Antibody recognition of actinorhodin polyketide synthase

The target is actinorhodin polyketide synthase from Actinomycetes, possibly a single domain of it: MPGSSPFTLDHLRATLRAAAGADDISSLEGAIDDTEFVSLGYDSIALLETTSRIEREWSVSLDEQAMAAASTPRELVALVNAHLSAKTP

The starting antibody Fv, numbered sequentially along each chain, is: VH: EVKLEESGGGLVQPGGSMKLSCAASGFTFSDYFMNWVRQSPEKGLEWVAEIFNKANDYAIYYAESVKERFTILRDDSKSSVYLQMNSLRAEDTGIYYCSRLGYGSGSRRAKGMDVWGAGTTVTVSS VL: DIQMTQSPTSLSASVGETVTITCRTSENPNAIRTWYQQKQGKSPQVLVYNIDILADGVPSRFSGSGSGTQYSLKINSLQPEDFGTYYCQHRFFETITFGGGTKLEIK

Computed backbone of the complex, before any changes:
């Protein structure tokens, strides 16, 4: 499907907001594709909360080594979509 | 006063089982991630297990050395976390601490394990 | 397994001296790096989190620093209550590793 991704940046934004809590809302509505997660205020625990929610909701398994390669929203979105493609018969 | 109190340690034979308990008070237990950390003279501090809060569906993680032998559990209604230990080995001997992962209200940044109990001693010996 | 080296393993110093303890780890983006102090016969207590942020109640003579593969704890003007064992910790996602510890003894 040209130009189509089942998991989108907007899906990631929603998940990141859920992991951040109410009082720690950062602006995730801009061009964040290539901003490193640490610069968005997300440490390794907050990212683990985020990826754990993605794993449950999207029925994918994301290992630590793969997640280490995904330092930006663009990279994480790509990683999730790669896993979704691999499990589709 | 924020407090964690471990119990259930003692002497056990290799291959045996033991369940540790940790009672929490002075904070909203259901909001926090909880950990077990053990200590021995040979290895110093060694992380054992972590259980996430209800908002994260109680996700559970184990150190490789204890995986499939140990089970971390929590009961928010009793403000308690537990560690069920099976197939115990001599290298499991140590002081077992319960700890809370500090996470400021509305903060995306962990503050480390900011509350620890006094520990309970587990001795695995013939 | 994270390759993690805490040095020195032990350190003798006099009251009033300045000491530095170092932890070397792999370079992992978003990793969380923390220091703990454990006094003899007590449980550990968090000292410095996120490399350089002092936990509540920790005296300003303690400071943390570091980047990349190395981070350090510095104690200026040692006091009698500072002797004990210090542990670094590195966390990357679900993997939590403590350093081997540094026993700080009075000379």
């Amino acid at each position: 499907m040209p130009g189509s991704s089942p998991f989108t940046l907007d899906h990631l934004r929603a998940t990141l907001r859920a992991a951040a809590g109410a009082d720690d809302i950062s602006s995730l509505e801009g061009a964040i594709d290539d901003t490193e997660f640490v610069s968005l205020g997300y440490d390794s625990i907050a990212l683990l909360e985020t990826t754990s929610r993605i794993e449950r909701e999207w029925s994918v398994s994301l290992d630590e080594q793969a997640m280490a390669a995904a330092s930006t929203p663009r990279e994480l979105v790509a990683l999730v979509n790669a896993h979704l493609s691999a499990k589709t018969p | 006063e924020v407090k964690l109190e471990e119990s259930g340690g003692g002497l056990v034979q290799p291959g045996g089982s033991m369940k540790l308990s940790c009672a929490a008070s002075g904070f909203t237990f259901s909001d926090y991630f909880m950990n077990w950390v053990r200590q021995s003279p040979e290895k110093g501090l060694e992380w054992v297990a972590e259980i996430f809060n209800k908002a994260n569906d109680y996700a559970i993680y184990y150190a490789e050395s204890v995986k499939e032998r140990f089970t971390i559990l929590r009961d928010d209604s009793k403000s308690s976390v537990y560690l069920q230990m099976n197939s115990l080995r001599a290298e499991d001997t140590g002081i077992y601490y319960c700890s809370r992962l500090g996470y400021g209200s509305g903060s995306r940044r962990a503050k480390g394990m900011d509350v620890w109990g006094a520990g309970t001693t587990v001795t695995v010996s013939s | 397994d994270i390759q993690m080296t805490q040095s020195p393993t032990s350190l003798s110093a006099s009251v009033g001296e300045t000491v530095t303890i170092t932890c070397r780890t792999s370079e992992n983006p978003n990793a969380i790096r923390t220091w703990y102090q454990q006094k003899q016969g007590k449980s550990p207590q968090v000292l410095v989190y996120n490399i350089d942020i002092l936990a509540d109640g920790v005296p300003s003579r303690f400071s943390g620093s570091g980047s990349g593969t190395q981070y350090s704890l510095k104690i200026n003007s040692l006091q009698p209550e500072d002797f004990g064992t210090y542990y670094c910790q590195h966390r990357f996602f679900e993997t939590i590793t403590f350093g081997g510890g540094t026993k700080l003894e009075i000379k």

All structures and binding effects described here are inferred by computation, not observed in experiments.

Think of VH A110S as a predicted upgrade to binding. Alanine and serine at this CDR-H3 position make the same backbone hydrogen bond to target D43, so the added hydroxyl has no evident partner. Nearby, VH Y103 comes to rest against target I45 and A46, which suggests an indirect effect on the shape of the loop. This design becomes the parent sequence, the best so far and the basis for further substitutions.

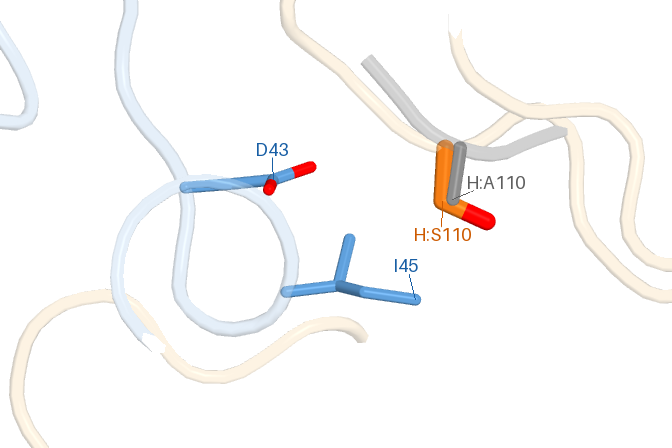
VH A110S beside target D43 and I45, with the old side chain gray, the new one orange and target residues blue. Here and below, any dashes link polar atoms that lie close in one sampled model; only those that persist from model to model count as bonds in the text.

Applied to the parent sequence, VH F33L + VH F52W + VH R108H + VL F92T is predicted to be detrimental to binding. VH L33 only grazes target I45, and VH H108 lacks the arginine's hydrogen bonds to target D23, D24 and Y42. VH W52 covers more surface and VL T92 hydrogen-bonds to target E64, but these gains apparently do not compensate. No single substitution can be blamed, and none is kept.

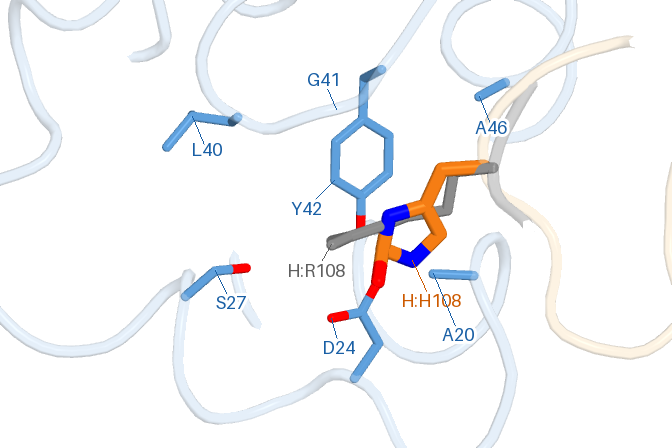
VH R108H among target A20, D24, G41, Y42 and neighboring residues.

VH F33P is predicted to weaken binding. In CDR-H1, the phenylalanine lies against target I45, whereas proline makes no lasting contact. VH F52 picks up contact with I45, but VH N56 loses its hydrogen bond to target R53. The aromatic ring probably both covers the isoleucine and supports the neighboring CDR-H2, and the parent sequence retains it.

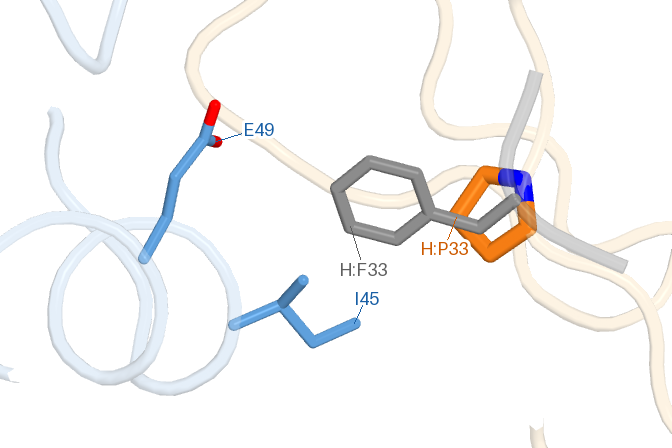
VH F33P near target I45 and E49.

Where VL F93A is made, predicted affinity falls steeply. In the parent sequence, this CDR-L3 ring rests on target L47, L48 and M67 while its backbone hydrogen-bonds to target S44. The alanine design cannot be placed reliably on the target, so its contacts are unknown. A methyl group is presumably too small to cover this hydrophobic patch, and the phenylalanine stays.

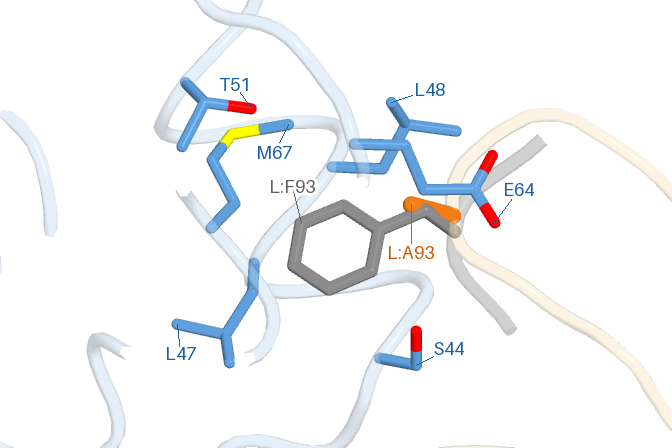
VL F93A laid onto the earlier design's pose, with target S44, L47, L48 and M67 among the residues shown.

With VH F33I + VL I32L + VL E94P + VL T95S, modelled binding deteriorates sharply against the parent sequence. The substitutions touch VH F33 on target I45, VL I32 on target D43, S44 and I45, and VL T95, which hydrogen-bonds to target E64. Removing VL E94 should relieve repulsion from E64, though proline also constrains the backbone. No dependable binding mode emerges to separate these effects, and the set is dropped.

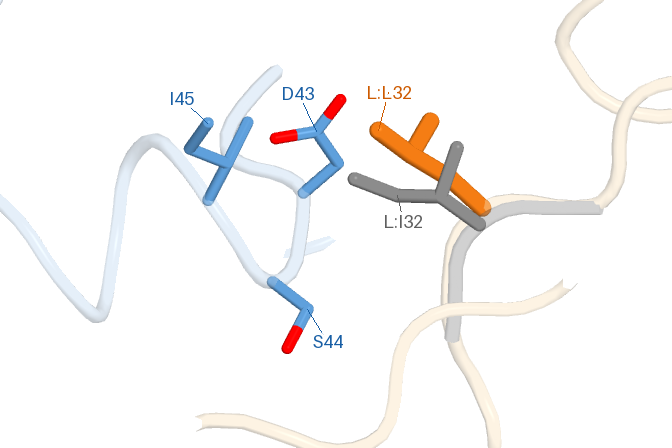
VL I32L laid onto the earlier design's pose, beside target D43, S44 and I45.

Think of VL P29L as roughly neutral for predicted binding. Neither proline nor leucine at this CDR-L1 position keeps a steady hold on the target, so the extra hydrophobic surface seems to go unused. The parent sequence is unchanged.

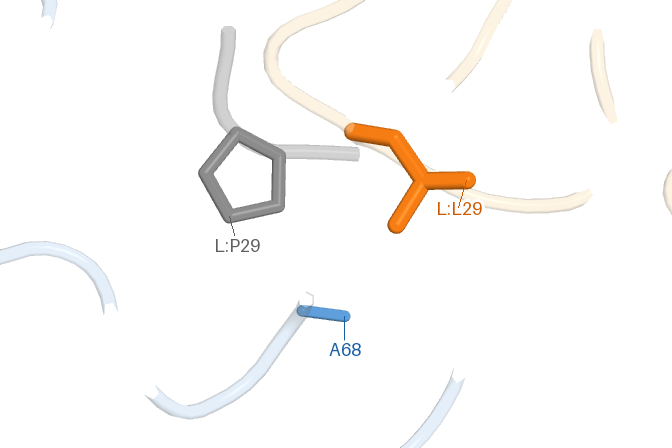
VL P29L with target A68.

The combination VH A55N + VH L101V + VH R109P + VL I32A is predicted to be strongly detrimental to binding. VH R109 hydrogen-bonds to the backbone of target V38 and lies against G41 and D43, all of which proline forfeits. VL A32 only brushes target S44, where isoleucine spans D43 to I45. VH V101 still meets target I45, and VH position 55 remains peripheral. Lost contact around target D43 is a plausible shared cause, and the design is set aside.

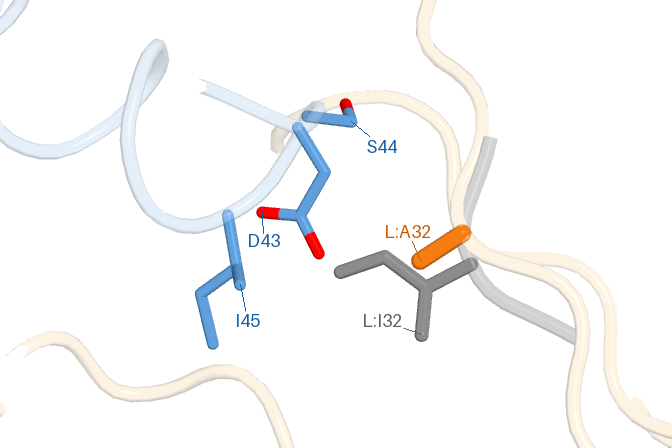
VL I32A beside target D43, S44 and I45.

VH N56L is predicted to weaken binding. The CDR-H2 asparagine hydrogen-bonds to target E49 and R53. Leucine is similar in size and still touches E49, but it has no polar group to offer either charge. VH D57 also loses contact with target R56. This charged helix face appears to prefer a polar partner, and leucine is not adopted.

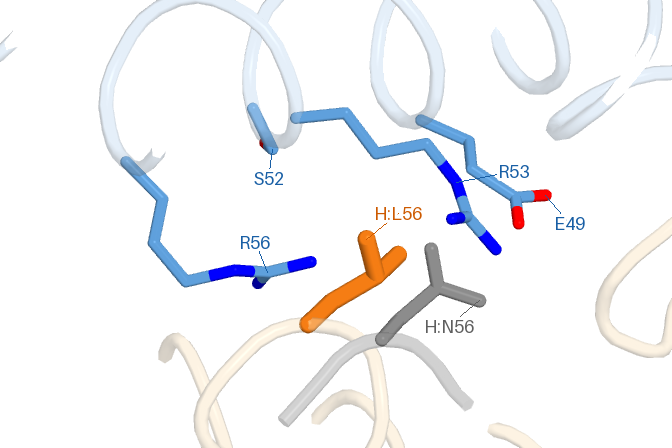
VH N56L facing target E49, S52, R53 and R56.

When VH F52P + VH S107V + VH R109K + VL F92Y is introduced, predicted affinity slips. VH P52 gives up the ring's contact with target L48. VH K109 keeps the charge and still touches target G41, but misses the hydrogen bond to the V38 backbone. VL Y92 preserves contact with target E64 and A68, and VH V107 stays marginal. The losses at VH 52 and 109 are the likelier causes, though neither is isolated, and the parent sequence stands.

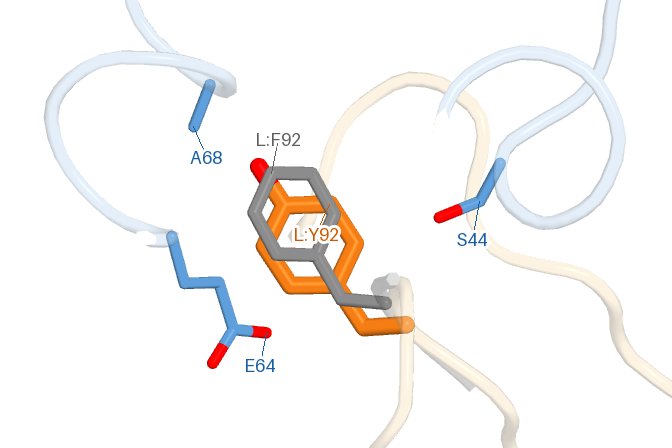
VL F92Y near target S44, E64 and A68.

With VH N56Y, modelled binding drops far below that of the parent sequence. Tyrosine still hydrogen-bonds to target E49 but, like leucine, does not engage target R53, pointing to the arginine as the important partner. The contacts do not explain why the penalty is larger here, although bulk may contribute. Asparagine is retained.

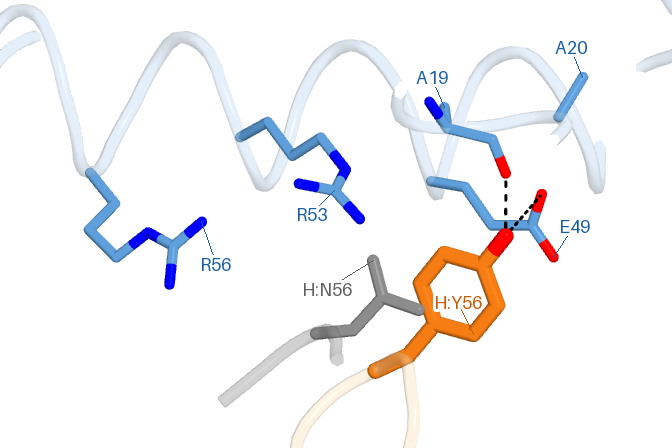
VH N56Y with target E49, R53, R56, A19 and A20.

Think of VH S107A as a predicted downgrade to binding. The serine merely skims target D23, and alanine makes a new contact with target I25. Elsewhere in CDR-H3, however, VH Y103 loses target A46 and VH R109 loses its bond to the target V38 backbone. Serine may help hold the loop in register, and it remains in the parent sequence.

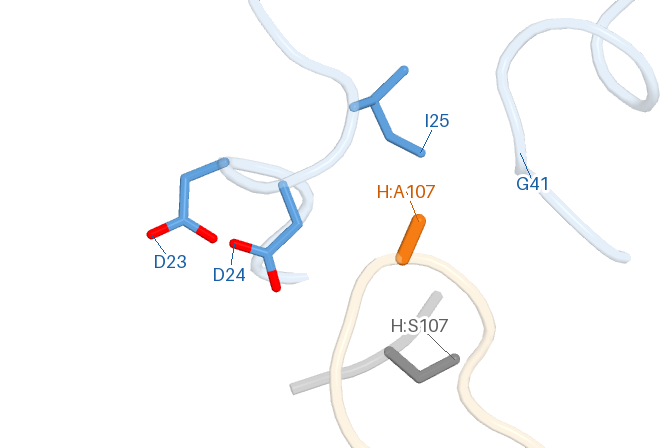
VH S107A near target D23, D24, I25 and G41.

Taken together, VH F33A + VH D57N + VH G106Y + VH S110Q is predicted to be highly detrimental to binding. The design removes the ring on target I45 and the acid beside target R56. It also enlarges two small CDR-H3 residues, one near target A22 and D23 and the other bonded to D43. Crowding is conceivable, but with no trustworthy model of the complex the cause is uncertain. The design is discarded.

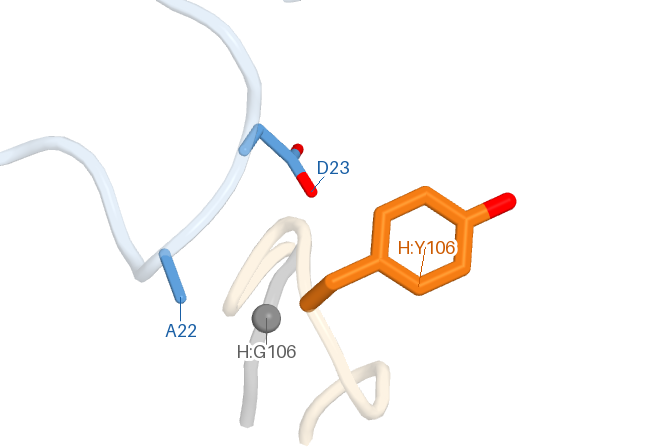
VH G106Y laid onto the earlier design's pose, near target A22 and D23.

VH F52I + VH D57P + VH Y103G + VL R91P is predicted to weaken binding greatly. In the parent sequence, VH Y103 covers target I45 and A46 and hydrogen-bonds to E49, which a glycine side chain cannot do. The other substitutions replace residues lying on target L48, R56 and I45, and put prolines into two loops. The complex can no longer be modelled with confidence, plausibly through cumulative damage, and nothing is carried forward.

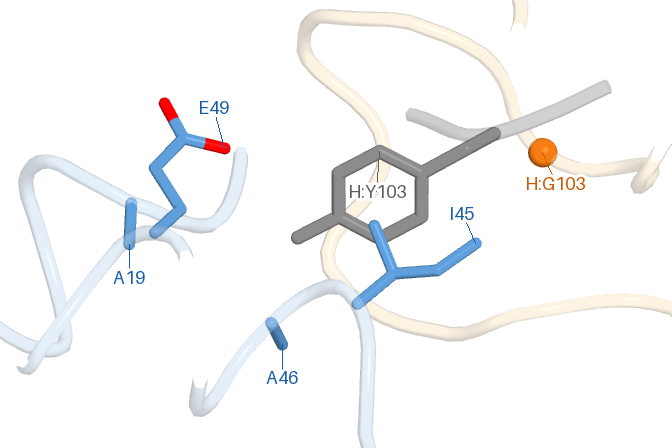
VH Y103G with target A19, I45, A46 and E49.

Where VH N56D + VH L101E + VH S105G + VL E94R is made, predicted affinity climbs. VH D56 forms a salt bridge with target R53 and a backbone hydrogen bond to R56, at the price of sitting near the like charge of E49. VL R94 removes the repulsion from target E64, bonds to it through the backbone, and lies along target L48. VH E101 still contacts target I45, and beside the new glycine, VH G106 gains a backbone hydrogen bond with target A20. Better charge matching is a reasonable explanation, but the credit belongs to the whole set, which becomes the new parent sequence.

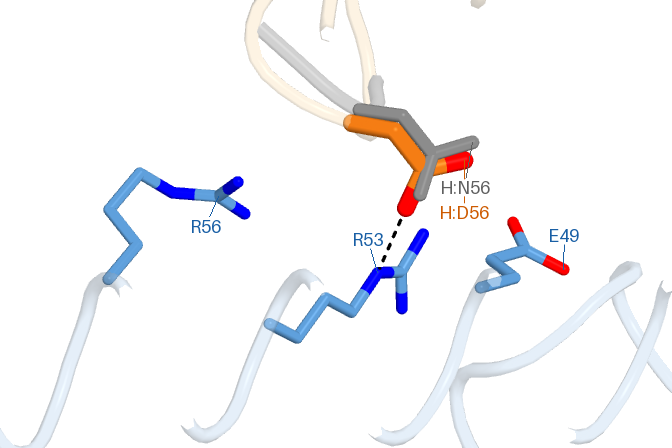
VH N56D facing target E49, R53 and R56.

With VH D56N + VH G104D + VH S110P + VL R94T, modelled binding deteriorates severely against this parent sequence. The charges facing target R53 and E64 are removed, and an acid replaces a glycine near target A20. Proline also lacks the amide hydrogen that VH S110 may donate to target D43. No reliable placement is found, so these explanations remain tentative, and the parent sequence is kept.

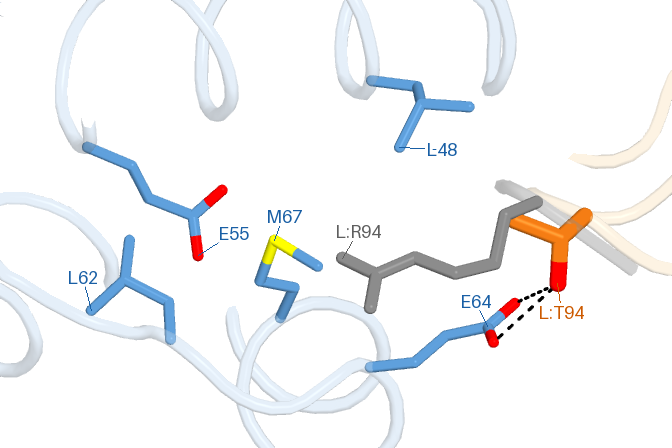
VL R94T among target L48, E55, L62, E64 and M67.

The best design overall carries VH N56D + VH L101E + VH S105G + VH A110S + VL E94R. It is predicted to bind far better than the starting antibody, with a moderately confident interface, and its sequence is: VH: EVKLEESGGGLVQPGGSMKLSCAASGFTFSDYFMNWVRQSPEKGLEWVAEIFNKADDYAIYYAESVKERFTILRDDSKSSVYLQMNSLRAEDTGIYYCSREGYGGGSRRSKGMDVWGAGTTVTVSS VL: DIQMTQSPTSLSASVGETVTITCRTSENPNAIRTWYQQKQGKSPQVLVYNIDILADGVPSRFSGSGSGTQYSLKINSLQPEDFGTYYCQHRFFRTITFGGGTKLEIK

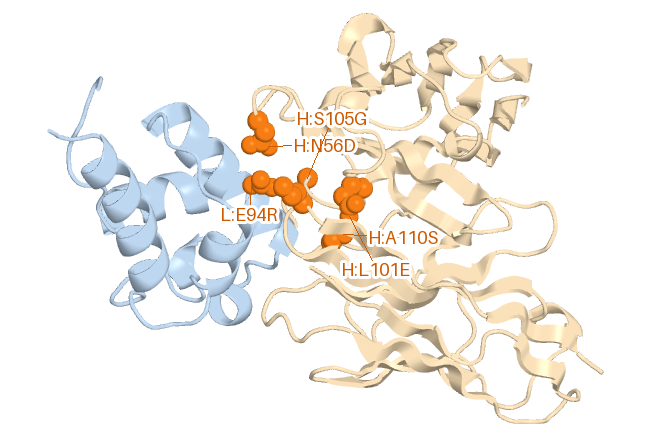
The final complex, with the target pale blue, the binder pale orange and side chains that differ from the start as orange spheres.

The predictions favor a binder that covers the hydrophobic face of the target helix running from S44 to R53 with aromatic side chains. The clearest cases are VL F93 on target L47, L48 and M67, and VH F33 on target I45. VH F52, VH Y103 and VL I32 complete the cover, although they are varied only in combinations.

Around this core, the models prefer matched polar groups: a short side chain at VH 56 that engages target R53, and arginine in place of glutamate at VL 94 near target E64. Along the target loops, they favor small residues at VH 104 to 107 and serine at VH 110, with VH R108 and R109 reaching the backbone of target D24 and V38. They argue against trimming the central rings, placing leucine or tyrosine at VH 56, removing the hydroxyl at VH 107, and introducing proline at contact positions.